# Reading mutations in a minibinder against 5-hydroxyisourate hydrolase

A lone tryptophan, flanked by a tyrosine and an aspartate, marks a surface made mostly of β-strands on bacterial 5-hydroxyisourate hydrolase. This enzyme is the target of a 69-residue minibinder.

Target sequence: MTKITTHVLDTSRGIAAQNVPVVLYQQHDDYWDVVAANNTGKDGRISEFATQNRELTPGIYKLKFETKEYFDHHSITTFFPFVEIVFTVNKGEHYHVPLLLSPFGYSAYRGS

Starting binder: SGIHIKPAVLRALARLLRRALQRYREASRAARSGSPRDLREERKARQGLNSVIAVARAALREYRRQQRQ

This is the structural model for those sequences.
Amino acid sequence: MTKITTHVLDTSRGIAAQNVPVVLYQQHDDYWDVVAANNTGKDGRISEFATQNRELTPGIYKLKFETKEYFDHHSITTFFPFVEIVFTVNKGEHYHVPLLLSPFGYSAYRGS
Amino acid sequence: SGIHIKPAVLRALARLLRRALQRYREASRAARSGSPRDLREERKARQGLNSVIAVARAALREYRRQQRQ
Repeated sequence: MTKITTHVLDTSRGIAAQNVPVVLYQQHDDYWDVVAANNTGKDGRISEFATQNRELTPGIYKLKFETKEYFDHHSITTFFPFVEIVFTVNKGEHYHVPLLLSPFGYSAYRGS
Repeated sequence: SGIHIKPAVLRALARLLRRALQRYREASRAARSGSPRDLREERKARQGLNSVIAVARAALREYRRQQRQ
């Protein structure tokens, strides 16, 4: 069964990024369907998305992190209005996609 | 369950809903031309709106369930 998880670290402050809204999309043809949403927890993690009782199928997915909302809540100026990470799901396995986040930079990768 | 909906997610979904509705309204106006391209764009915009609605409703149900506890 396909599982998608993330972990957001605020590298500018050296802490987990709590309460970042994240929306999961799946690509269909030439458009993006919204599939699920959640917030990062106290530890900066999302371990489960609410998927409307549907199994996640193979395809192209996108995580949209509402990073400006996070930084605005902390009165920090940021360059990016949000961050989107696009990746492929080939088969039923765990896809952990962390985000290292600062106000003027970010990096993402497939973790474990 | 490990799902705990916070107001920030509901705000993000509300913004997505407003944008999806705006796109659908614009595409619907363009589709009055009857052109195949404009009709395809209207269908895509409608599907996008319906997807946001479905997720927003599910998130709101979960939020309300959590508040009753």

All structures and binding effects here are computed, and none is measured. Each mutant is compared with the parent, meaning the best design up to that point.

## K6M+R15K

Is K6M+R15K predicted to raise affinity? No, predicted affinity falls. The binder loses a positive charge at loop position 6 and exchanges arginine for lysine in helix 1. Neither parent nor mutant can be placed reliably on the target, so contacts cannot explain the result. Both mutations are dropped.

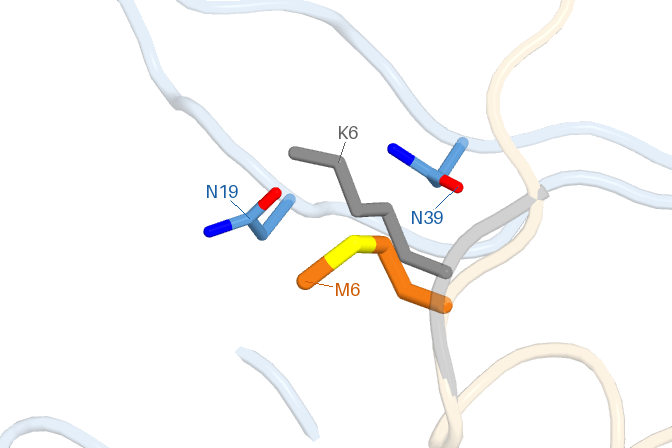
K6M near target N19 and N39, with the old side chain in gray, the new one in orange and target residues in blue. Each close-up shows one of several predicted models, with close polar atoms joined by dashes; the discussion ignores those that don't recur across predictions.

## K6Y+V9S

What is K6Y+V9S likely to do to binding? It is expected to weaken it. An aromatic ring enters the binder's loop, and a small hydroxyl side chain replaces valine in helix 1. The binding mode remains uncertain, and neither mutation can be blamed separately. The starting design stays the parent.

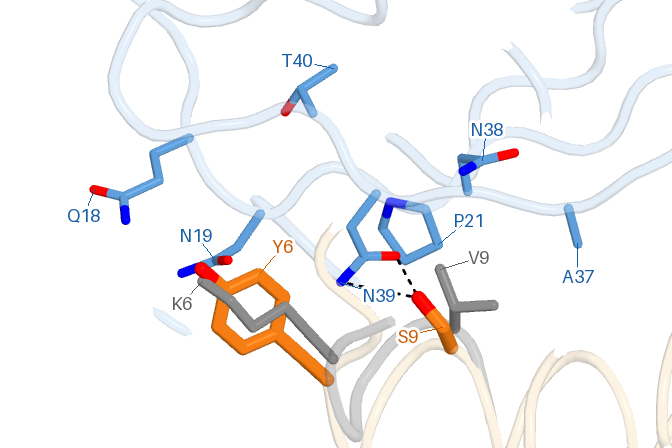
K6Y+V9S with target residues including N19, P21, N38 and N39.

## G2Y

Does the G2Y mutant lose or gain predicted affinity? It loses some. A bulky tyrosine replaces a flexible glycine in the binder's opening loop. With no dependable complex for either design, the cause is unclear, and glycine stays.

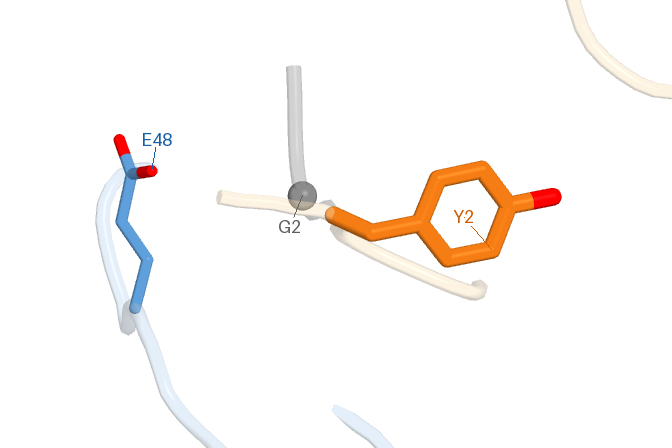
G2Y shown with target E48.

## G48Q

Any predicted binding benefit from G48Q? Yes, a large one. The parent, with glycine at this position in helix 2, has no settled placement. In the mutant, glutamine rests against target Y31 and hydrogen-bonds to the backbone of target W32. These contacts may anchor the helix, and replacing glycine probably also steadies it. G48Q becomes the parent.

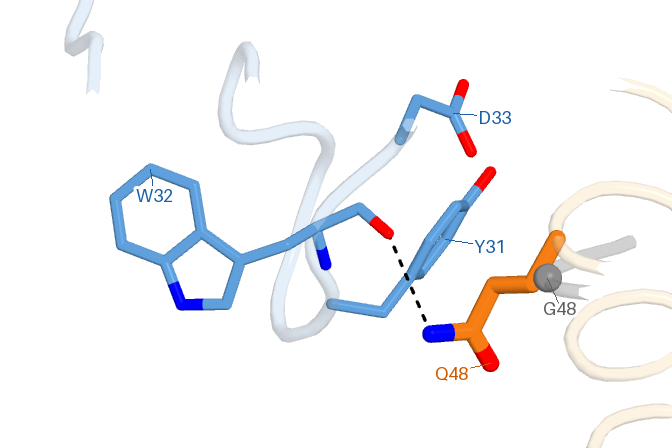
G48Q beside target Y31, W32 and D33.

## S51N

Is S51N a gain-of-affinity mutation in the model? No, it reduces predicted affinity. Binder S51, in helix 2, lies against target D33, and asparagine keeps that contact while adding a hydrogen bond. Elsewhere, the backbone of binder G2 bonds to target N38, but binder V9 leaves target A37. Extra hydrogen bonds do not guarantee a better design, and serine stays.

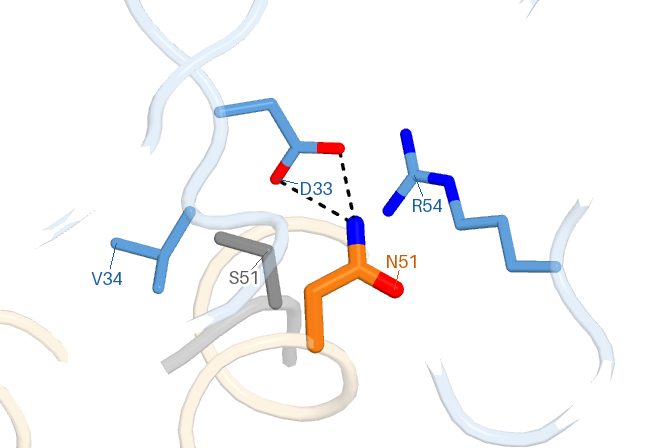
S51N with target D33, V34 and R54.

## V9T

How is V9T likely to affect binding? It is predicted to enhance it. Binder V9, in helix 1, touches target P21, A37, N38 and N39. Threonine has a similar shape but carries a hydroxyl, and it sits against target N38 while hydrogen-bonding to N39. A small polar side chain plausibly suits these two amides.

Binder K6, A8 and A12 also gain contacts with target N19, E69 and E66, respectively, although binder R15 loses its salt bridge to target E69. V9T is carried forward.

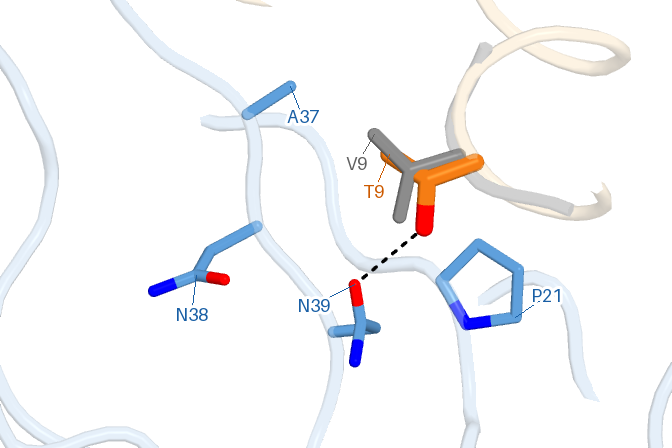
V9T among target P21, A37, N38 and N39.

## Q48F

Does Q48F gain or lose computed affinity relative to the parent? It loses a great deal. The phenylalanine in helix 2 lies against target Y25 and V34, giving up glutamine's contacts with target Y31 and W32. Distant contacts shift too: binder H4 moves its backbone bond from target N39 to N38, and binder R15 switches from target E66 to E69. The ring may be nudging the whole binder out of position. Glutamine stays.

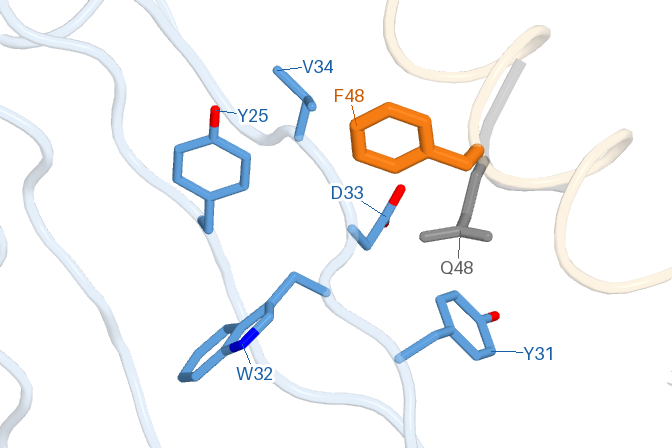
Q48F with target Y25, Y31, W32, D33 and V34.

## K6S+Q48M

Any expected benefit from K6S+Q48M? None, as the pair is a severe predicted liability. In the parent, binder K6 touches target N19 and N39, while binder Q48 engages target Y31 and W32. The mutant has no reliable placement. Losing the polar amide at binder position 48 may matter, but this pair alone cannot separate the two effects. Neither mutation is kept.

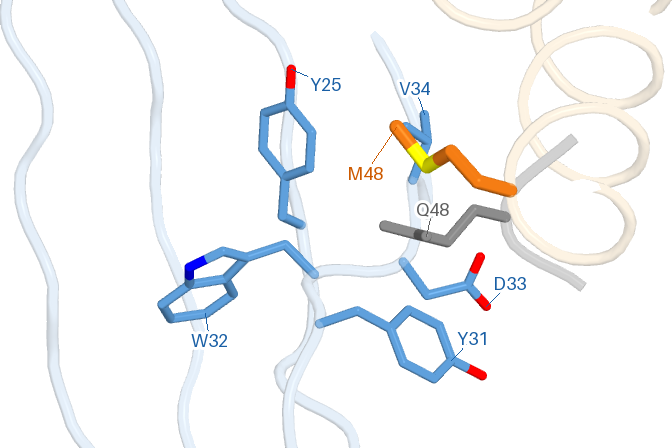
Q48M with target Y25 and Y31 through V34.

## S51N on the G48Q+V9T parent

Does S51N raise predicted affinity in this background? No, it lowers it. Here binder S51 touches target D33 and hydrogen-bonds to the backbone of target V34. Asparagine bonds to target D33 instead, and binder Q47 loses contact with target Y31. Two setbacks suggest that the smaller serine fits this spot better, and it remains.

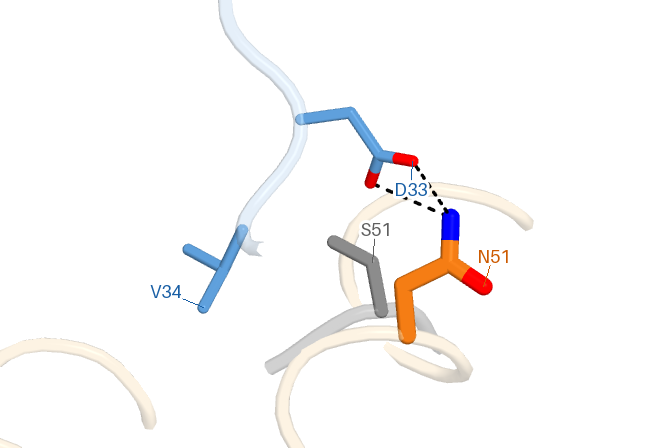
S51N beside target D33 and V34.

## Q47K

What is Q47K likely to do to binding? Next to nothing, by prediction. Binder Q47, in helix 2, leans on target Y31, whereas lysine only grazes target Y31 and D33. Binder S51 also stops packing against target D33. The new positive charge forms no salt bridge despite the nearby acid, and the parent is retained.

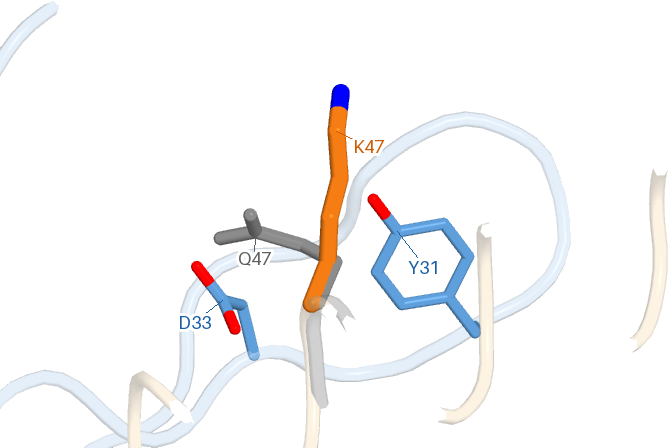
Q47K near target Y31 and D33.

## R11M

Is the R11M mutant expected to lose or gain affinity? It is predicted to lose heavily. Binder R11, in helix 1, forms a salt bridge with target E69, while the uncharged methionine finds no lasting partner. Binder K6 also parts from target N19, and a new backbone bond from binder H4 to target N38 does not compensate. The missing charge pair is the likeliest cause. Arginine stays.

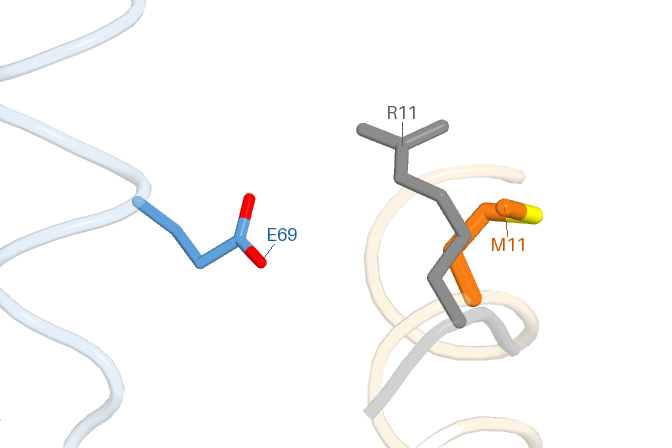
R11M shown with target E69.

## A12V+Q47H

Any modelled binding benefit from A12V+Q47H? Yes, a predicted gain. In helix 1, valine keeps alanine's contact with target E66 and also reaches target P21. In helix 2, histidine keeps glutamine's contact with target Y31 and adds a hydrogen bond to target D33.

Binder A8 and S51 no longer pack against target E69 and D33, respectively. The gain could come from the added nonpolar contact, the new bond or both. The two mutations pass into the parent together.

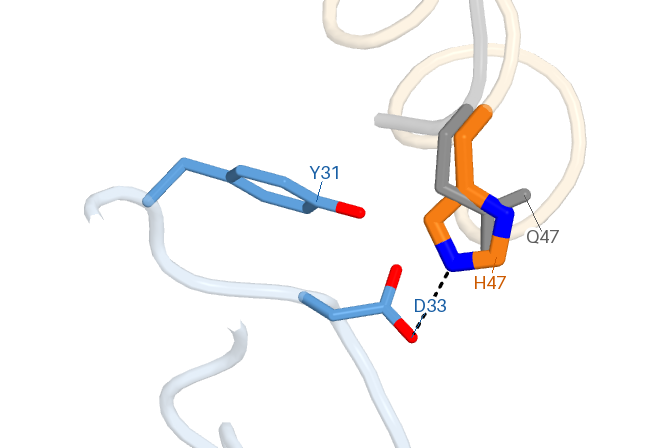
Q47H beside target Y31 and D33.

## K6S

Is K6S alone predicted to improve affinity? No, computed affinity is about unchanged. Serine gives up lysine's packing against target N19 and N39, but keeps the loop's backbone bond to N39 and adds a side-chain bond to it. Lysine is retained. This result points to Q48M as the trouble in K6S+Q48M, although the parents differ.

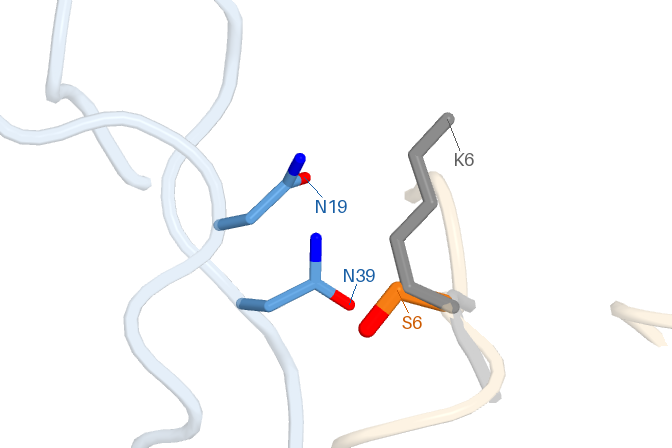
K6S near target N19 and N39.

## V55W

What should V55W do to binding? It is predicted to diminish it sharply. Binder V55, in helix 2, nestles against target V34, V35 and A36. With tryptophan, the binder has no dependable placement. The large ring probably cannot fit where helix and strand meet so closely, even though the patch is hydrophobic. Valine stays.

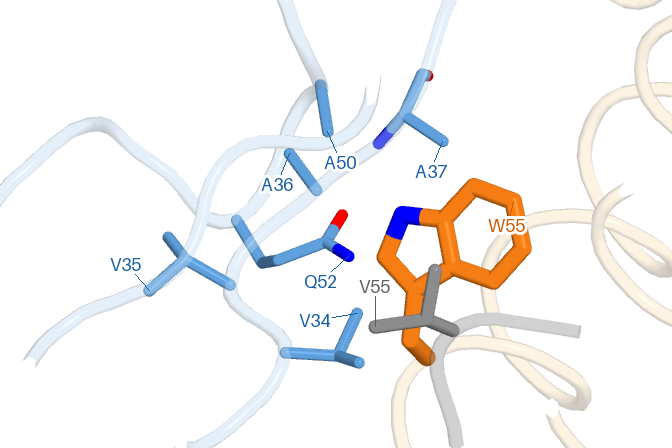
V55W with target V34 through A37, A50 and Q52.

## A58H

Does A58H gain or lose predicted affinity against the parent? Neither, to any clear degree. Binder A58, in helix 2, touches target Q52, and histidine reaches target A50 as well. There seems to be room for a larger side chain, but the extra contact brings no evident reward, so alanine remains.

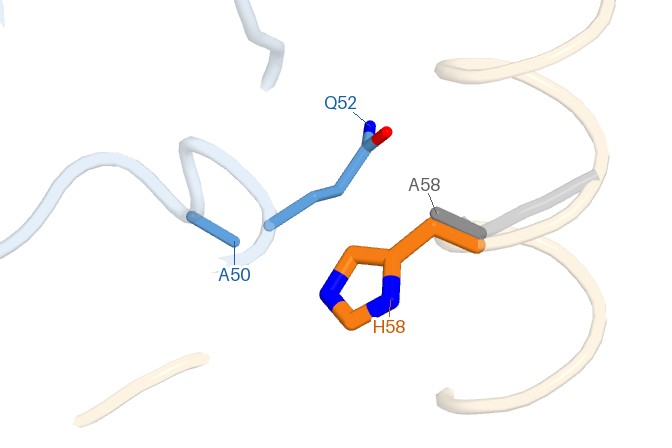
A58H near target A50 and Q52.

## Q48R

Any computed benefit from Q48R? No benefit and no harm are predicted. Arginine preserves the contact with target Y31 but lacks glutamine's bond to the target W32 backbone. That bond therefore looks dispensable. A long, polar-tipped side chain lying against target Y31 may be what sets both apart from glycine, phenylalanine and methionine. Glutamine is kept.

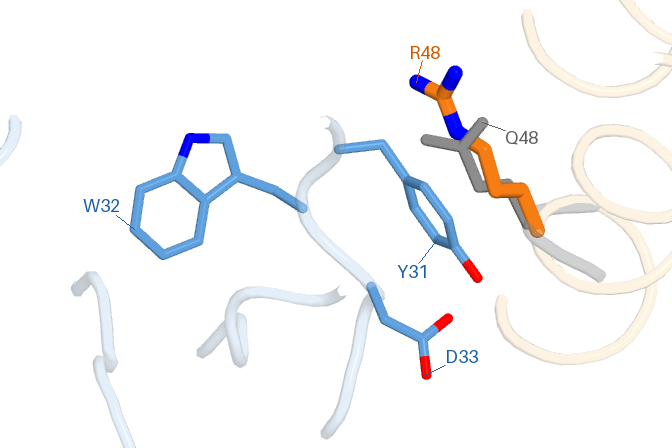
Q48R beside target Y31, W32 and D33.

## L13V

Is L13V a predicted gain-of-affinity mutation? No, modelled affinity stays about level. Binder L13, in helix 1, rests on target A37, which the shorter valine scarcely reaches. Binder A8 regains contact with target E69, while binder Q48 loses its bond to target W32. These changes may be minor or may cancel, and leucine stays.

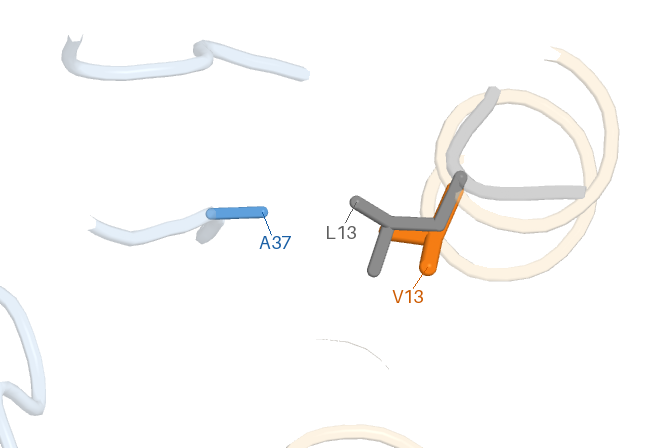
L13V shown with target A37.

## V9T+A12V+Q47H+G48Q

The best design overall carries these four mutations. It ranks far above the start, and its interface is predicted with confidence.

Final binder: SGIHIKPATLRVLARLLRRALQRYREASRAARSGSPRDLREERKARHQLNSVIAVARAALREYRRQQRQ

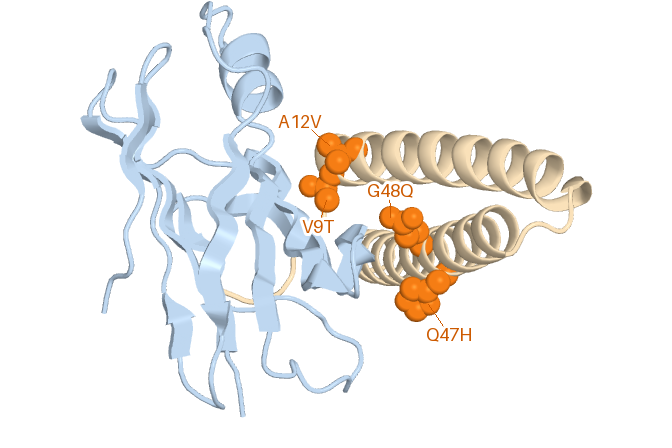
The whole final complex, with the target in pale blue, the binder in pale orange and side chains that differ from the start as orange spheres.

## What this target wants from a binder

Along helix 2, the predictions favor polar side chains facing target D30 through D33. Binder position 48 does best with glutamine or arginine against target Y31, and position 51 prefers serine to asparagine. In the best design, binder H47 bonds to target D33, though its benefit is only seen together with binder V12, and binder K44 pairs with target D30. Further along, compact valines at binder positions 52 and 55 cover the hydrophobic stretch from target V34 to A36.

Along helix 1, the predictions favor threonine at binder position 9, beside target N38 and N39, and arginine at position 11, which pairs with target E69 in an earlier parent. Binder V12 and L16 supply nonpolar contacts to target P21 and V23, while binder R15 pairs with target E66. The opening loop holds target N39 through backbone bonds.

Binder positions 6, 13 and 58 tolerate some change. The predictions argue most strongly against glycine, phenylalanine and probably methionine at binder position 48, a bulky ring at 55, and removing the positive charge at 11.